Q: The target is a copper chaperone from a Xanthomonadaceae bacterium: MEFHIDLASQAVNLEKVEQALRAIDPAALVDLDQDGRTLRIAAGLAAPELQGLLQATGLSLATGQVMQQPSVCCGGCGG

The starting antibody Fv, numbered sequentially along each chain, is: VH: EVQLQQSGAELVRPGSSVKISCKGSGYIFTRRPANWVKQRPGQGLEWIGQIYPLVDLANYNGKFKGKATLTADKSSSTAYMQLSSLTSEDSAVYFCASSFLGEDKTEYFWGQGTSVTVSS VL: DIVLTQSPASLTVSLGQRATISCRASESVYGYDDNYLHWYQQKPGQPPKLLIYRASNLASGIPARFSGSGSRTDFTLTINPVEADDVATYYCQQDLRLPVTFGGGTKLEIK

Co-folded model of the target and the binder:
Amino acid sequence: MEFHIDLASQAVNLEKVEQALRAIDPAALVDLDQDGRTLRIAAGLAAPELQGLLQATGLSLATGQVMQQPSVCCGGCGG
Amino acid sequence: EVQLQQSGAELVRPGSSVKISCKGSGYIFTRRPANWVKQRPGQGLEWIGQIYPLVDLANYNGKFKGKATLTADKSSSTAYMQLSSLTSEDSAVYFCASSFLGEDKTEYFWGQGTSVTVSS
Amino acid sequence: DIVLTQSPASLTVSLGQRATISCRASESVYGYDDNYLHWYQQKPGQPPKLLIYRASNLASGIPARFSGSGSRTDFTLTINPVEADDVATYYCQQDLRLPVTFGGGTKLEIK
């Protein structure tokens, strides 16, 4: 599954996030966009699991800041 | 076979601290958070917090910040909870449990519980 | 915090009858296309045992006479038919948001 996290100007410790994710899913991929605003994660976690993990790393997240992306369904399925 | 094996009963004095343990076996300990739950005699269940053992990161219920401290030893597959400044309100059975948040519940496990009695 | 309110606090049913237990959440537990509300059974001296996960999914090894329904804020655990082994306390639990919270429990007794 793929997730986008709106960091809302929070600093992120990318190494800590990556270590925590890889502990759960060794194949996890973590990326921060160029502006430092969006954390992108590919991992085999349910969204509430991911939110809890990210909060343990020190991020403050409200509902809606973790956005599960469409998988490979059709690359643009409307709703 | 997955097991969560907790340390034995504790009889302790007010004002002291106690540290109880939860040893996981039959699964990859570091791939799951360990959760702690309090149950006072004849009462319901309260979530204390959870720890991610590989990275030593924890989430706490705000009610238990300053009361409980969660740690883990990944080499021995053991989670620990220390309770400080004990009062009679801390007398309870404490459970450890595998993952709560959003996971597939088909491999969900609880320890047998550890009784802590705080007596004056 | 999401407060879970169970009703009734206790109920007594005859063997073979239907038992219905309600759980109401102070905020919706629906998110990420599912309801993160679970049901547990606990007998004295034992840890809780998972019965139903994500509102309506029967946990492994649990008899089909247990079922769950509801969404968002209103949930129901149904035991039909009630058997002697079902004497226990039942809890709902949510894990959509931290802190994880539990309902106050419902004691089931057989008359």

Where do they meet?

A: Mostly on target helices. Heavy-chain CDR-H2 covers target K16 to I24 and G52 to T57, CDR-H3 meets target E49, and the light chain reaches target A47, P48 and T63. All structures and outcomes here are computed, not measured.

Q: True or false: with heavy-chain G102P + light-chain D95E, the antibody binds less well.

A: False; predicted binding is about the same. Proline gives up glycine's faint contacts with target A46 and E49, while glutamate grazes target P48 as aspartate does. The starting sequence remains the working design.

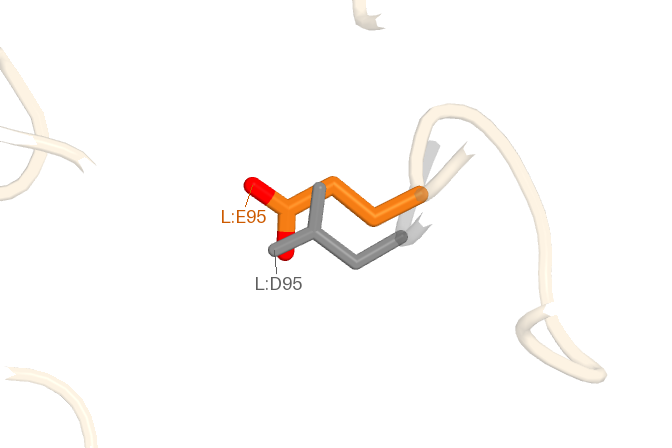
Light-chain D95E has no target residue near enough to draw; close-ups show old side chains gray, new ones orange and target residues blue. Dashes in these pictures mark polar contacts in a single prediction; the text goes by what most predictions agree on, which may be fewer bonds.

Q: Heavy-chain L57K + light-chain Y36F: good idea or bad idea?

A: Bad idea; predicted binding drops sharply, with no reliable pose. Heavy-chain L57 rests against target K16, A56 and T57, so lysine may be repelled by K16. Light-chain Y36, on target P48, also loses its hydroxyl, so the cause is not isolated.

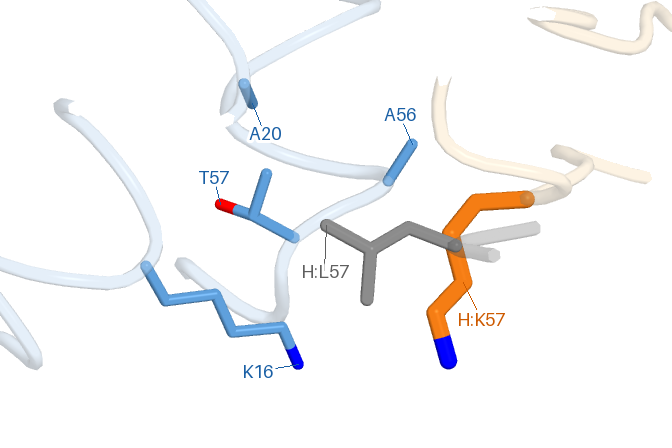
Heavy-chain L57K with target K16, A20, A56 and T57.

Q: Would heavy-chain R32K + heavy-chain Y52M + light-chain Y32I strengthen the grip?

A: No, the modelled grip is far weaker and the pose uncertain. Heavy-chain R32 has no stable contact, but light-chain Y32 covers target A47 and P48. Heavy-chain Y52 lies against target I24, L53 and A56 and hydrogen-bonds to the L53 backbone. Losing both rings plausibly costs packing.

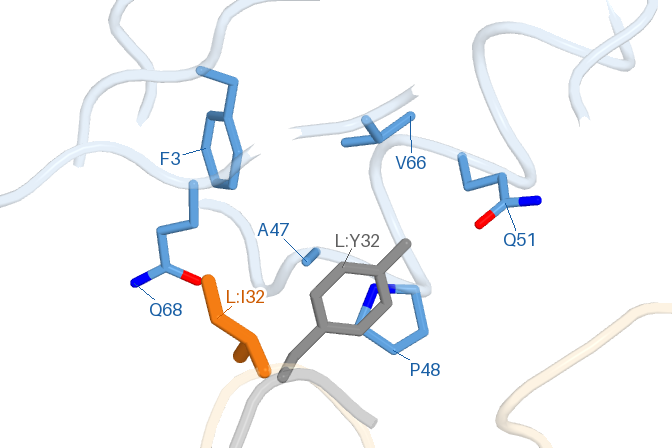
Light-chain Y32I, overlaid on the earlier pose, near target A47, P48 and Q51.

Q: True or false: heavy-chain Y52I + heavy-chain L57F + light-chain R97Y weakens binding.

A: True, it is predicted to bind far less well, without a dependable pose. Isoleucine cannot make tyrosine's bond to target L53, phenylalanine adds bulk near target A56, and arginine's bond to target T63 may be lost. Any could contribute.

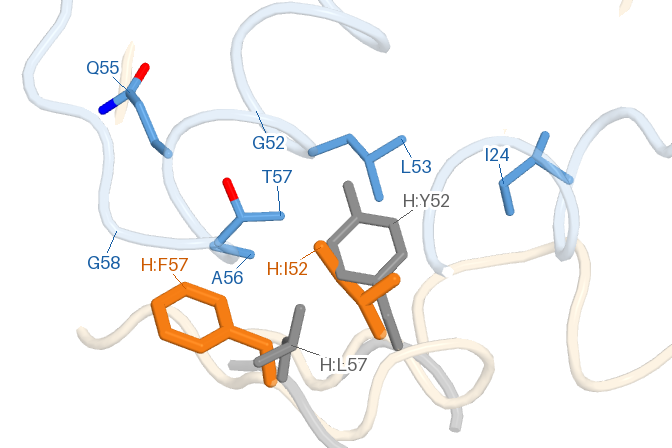
Heavy-chain Y52I + L57F, overlaid on the earlier pose, near target I24, L53, A56 and T57.

Q: Is heavy-chain Y52G + light-chain Y36D a good or bad idea?

A: Bad; computed binding falls steeply, and no convincing pose emerges. Glycine offers no side chain to cover target I24 and L53, and aspartate brings charge toward nonpolar target P48. Both probably suit these surfaces poorly.

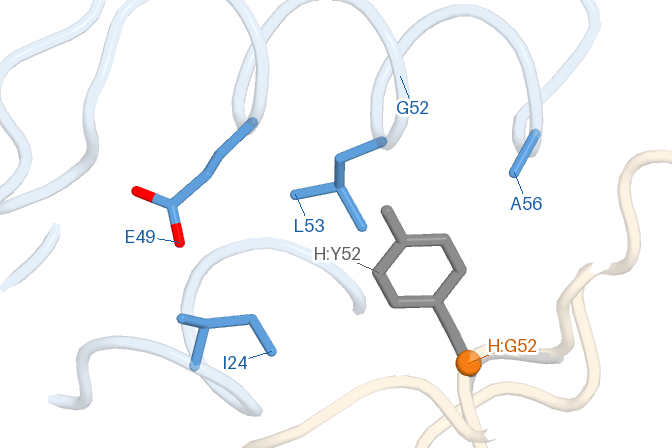
Heavy-chain Y52G, overlaid on the earlier pose, near target I24, E49, L53 and A56.

Q: Would heavy-chain L57D + light-chain Y32F tighten the hold?

A: No, predicted binding stays roughly level. Aspartate forms a salt bridge with target K16 and keeps A56 but loses T57. Phenylalanine retains target A47 and P48, adding Q51, V66 and Q68. Gains and losses may cancel, and the working design is still the original.

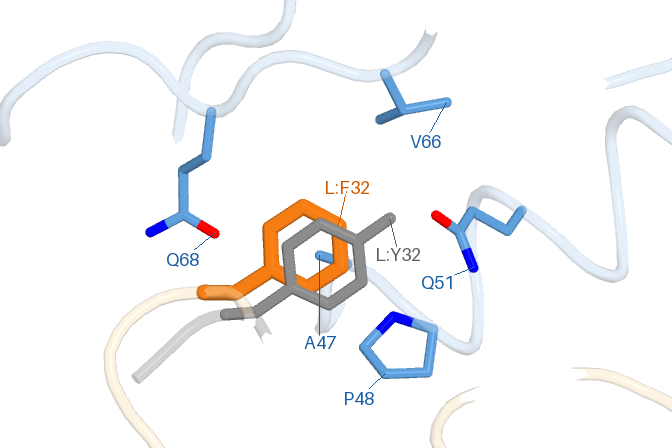
Light-chain Y32F with target A47, P48, Q51, V66 and Q68.

Q: True or false: light-chain L96V + R97E costs binding.

A: False; it is predicted to bind better, and both replacements carry forward. Valine only brushes the target, glutamate bonds to target T63 as arginine does, and light-chain Y32 gains contact with T63. These small differences do not clearly explain the gain.

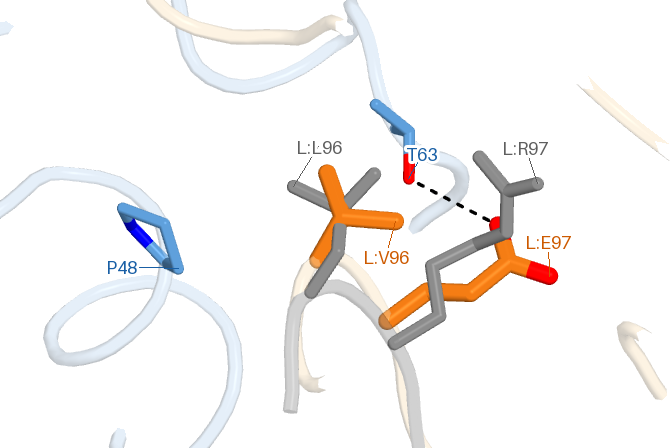
Light-chain L96V + R97E with target P48 and T63.

Q: Heavy-chain L101N + light-chain Y32P: good or bad for binding?

A: Good; predicted affinity rises, and both join the working design. Where leucine now only skims target E49, asparagine's backbone hydrogen-bonds to E49 and to the target A46 backbone. Proline touches target A47 and Q68, giving up tyrosine's broader packing and bond to target Q51. The backbone bonds may outweigh that loss, though neither replacement is tested alone.

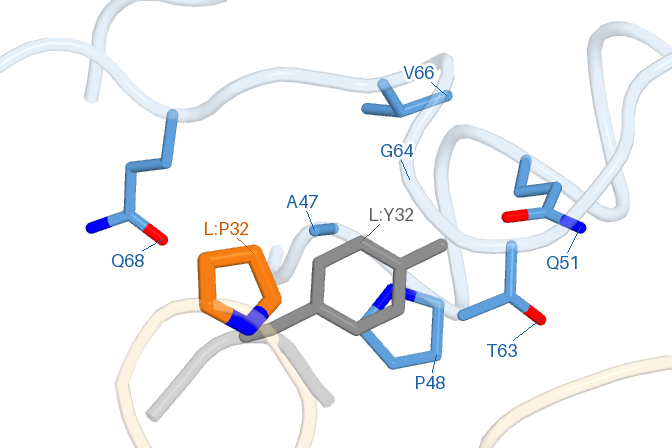
Light-chain Y32P with target A47, P48, Q51 and Q68.

Q: Would heavy-chain L54N + A58G improve the grip?

A: Yes, modelled binding strengthens, and both are kept. Asparagine preserves leucine's contact with target A23 and bonds to target Q19 through both backbone and side chain. Glycine, like alanine, hardly reaches target A56. Heavy-chain R31 and F100 also settle against target I24, so the loops may fit better overall.

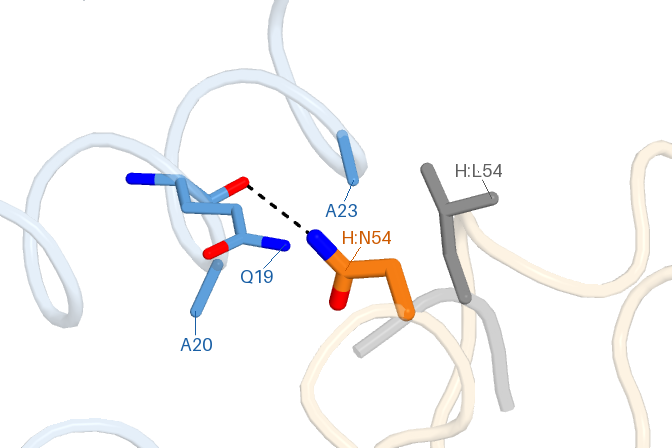
Heavy-chain L54N with target Q19, A20 and A23.

Q: True or false: heavy-chain V55Y + L57F binds less well than the working design.

A: True, by a wide predicted margin. Tyrosine bonds to the target Q19 backbone but loses valine's contact with K16, while phenylalanine spreads from target A56 onto K16, A20 and T57. Heavy-chain N54 loses its bond to that backbone, and heavy-chain Y52 loses one it has acquired with target E49. The rings may crowd the loop.

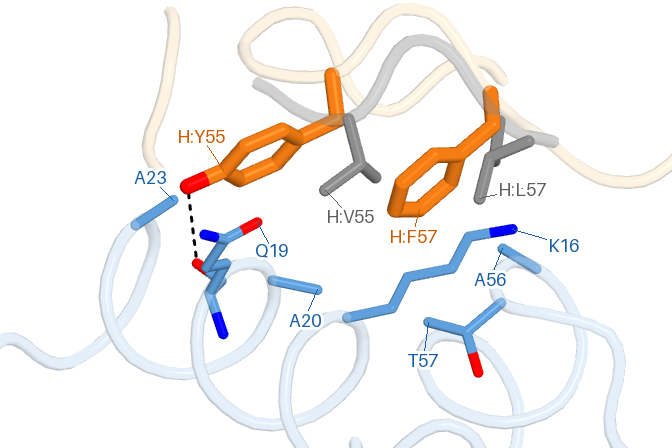
Heavy-chain V55Y + L57F with target K16, Q19, A20, A56 and T57.

Q: Good idea or bad: heavy-chain N59Y + N101S?

A: Bad; expected binding plunges, leaving no trustworthy pose. Heavy-chain N59 bonds to the backbone of target G52 and A56, which bulky tyrosine probably cannot reproduce. Serine could in principle keep the backbone bonds of heavy-chain N101, but its share of the loss is unknown.

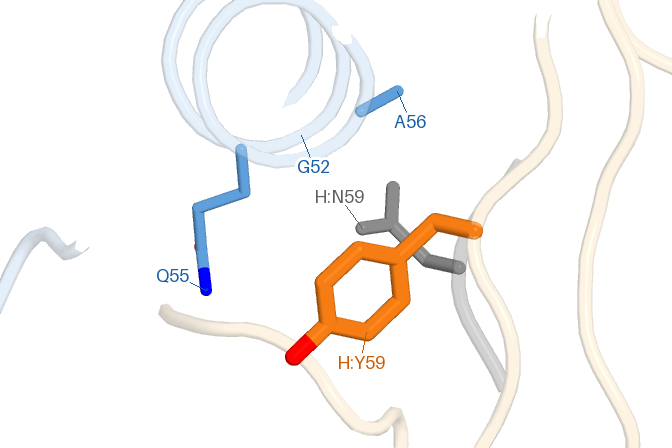
Heavy-chain N59Y with target G52, Q55 and A56.

Q: Would heavy-chain Y52F + light-chain V96F strengthen binding?

A: No, the predicted grip weakens greatly. Heavy-chain F52 keeps tyrosine's packing but loses the hydrogen bonds to target E49 and L53. Light-chain F96 leans on target T63, whereas valine only grazes P48. The missing hydroxyl is the likelier cause, though this trial does not isolate it.

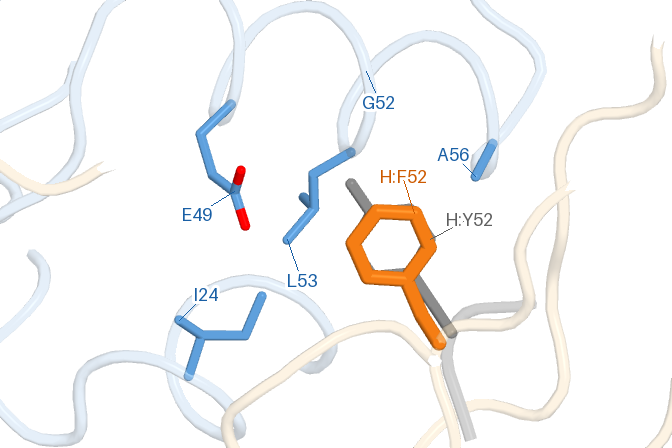
Heavy-chain Y52F with target I24, E49, G52, L53 and A56.

Q: True or false: heavy-chain N54L + N101I loosens the hold.

A: True, it is predicted to bind less well. The pose shifts: leucine moves onto target I24, and these positions lose their hydrogen bonds to target Q19, A46 and E49. A new salt bridge from heavy-chain R32 to target E49 apparently fails to compensate.

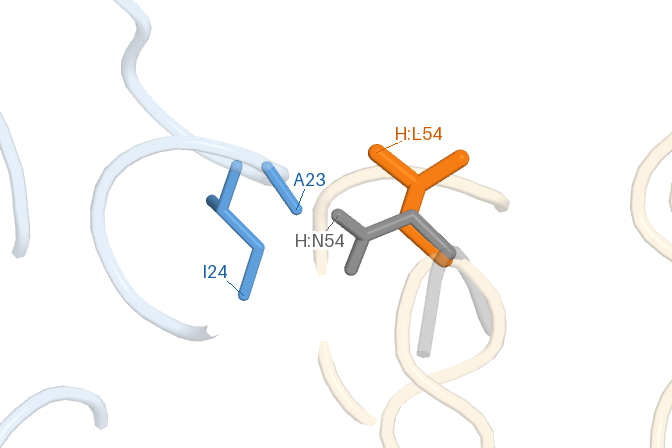
Heavy-chain N54L with target A23 and I24, the old binder overlaid on the new pose.

Q: Heavy-chain Y52N + N54D: good idea or bad?

A: Bad; computed binding drops heavily, and the pose is unresolved. Asparagine is probably too small to span target I24, L53 and A56 as tyrosine does. Aspartate's side chain cannot donate a hydrogen bond to the target Q19 backbone.

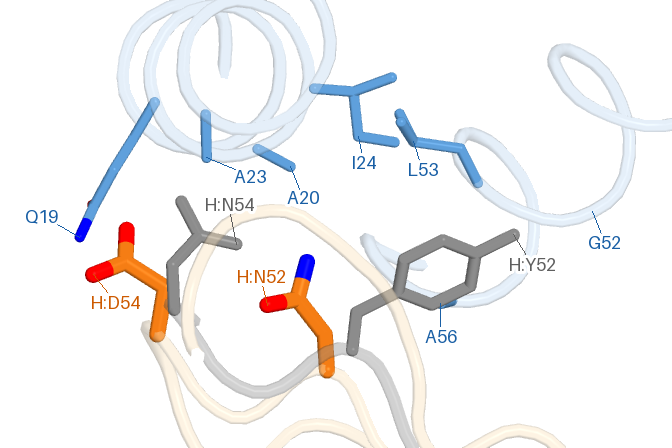
Heavy-chain Y52N + N54D, overlaid on the earlier pose, near target Q19, A23, I24 and L53.

Q: Would heavy-chain N54S + heavy-chain E103P + light-chain Y36F firm up the grip?

A: Yes, predicted binding improves, and all three stay. Serine keeps its own backbone's bond to target Q19. Proline trades glutamate's bond to target M1 for added packing on L45, retaining contact with M1 and G44. Phenylalanine still covers target A46 and P48, and light-chain D33 gains a bond to target Q68. Better nonpolar packing may help, but the credit cannot be divided.

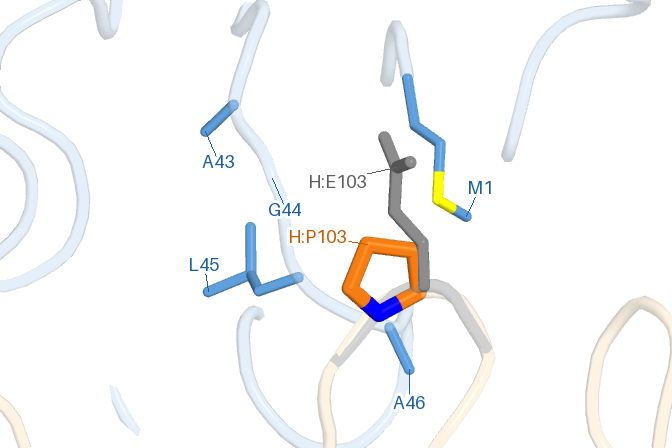
Heavy-chain E103P with target M1, G44, L45 and A46.

Q: Which design comes out best overall?

A: This one, predicted to bind far better than the start: VH: EVQLQQSGAELVRPGSSVKISCKGSGYIFTRRPANWVKQRPGQGLEWIGQIYPSVDLGNYNGKFKGKATLTADKSSSTAYMQLSSLTSEDSAVYFCASSFNGPDKTEYFWGQGTSVTVSS VL: DIVLTQSPASLTVSLGQRATISCRASESVYGPDDNFLHWYQQKPGQPPKLLIYRASNLASGIPARFSGSGSRTDFTLTINPVEADDVATYYCQQDVELPVTFGGGTKLEIK

It carries heavy-chain L54S + A58G + L101N + E103P and light-chain Y32P + Y36F + L96V + R97E, and its interface is modelled with confidence.

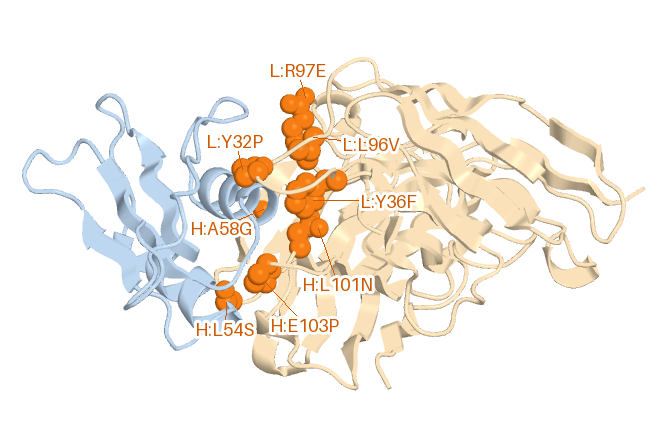
The final complex, target pale blue and binder pale orange, with side chains that differ from the start as orange spheres.

Q: What does this target want from a binder?

A: The predictions favor heavy-chain Y52, whose ring covers target G52, L53 and A56 while its hydroxyl makes hydrogen bonds, and heavy-chain N59, whose amide bonds to the same helix. Every trial replacing either fares far worse, though always alongside other replacements.

They also favor small, neutral polar residues at heavy-chain 54, facing target Q19, asparagine at heavy-chain 101, beside target A46 and E49, and proline at heavy-chain 103, against target L45. On the light chain, the favored combination has P32 on target A47, a ring at 36 over target P48, and E97 bonded to target T63.

They argue against aromatic bulk at heavy-chain 55 and 57, positive charge beside target K16, and hydrophobic side chains at heavy-chain 54 and 101 together.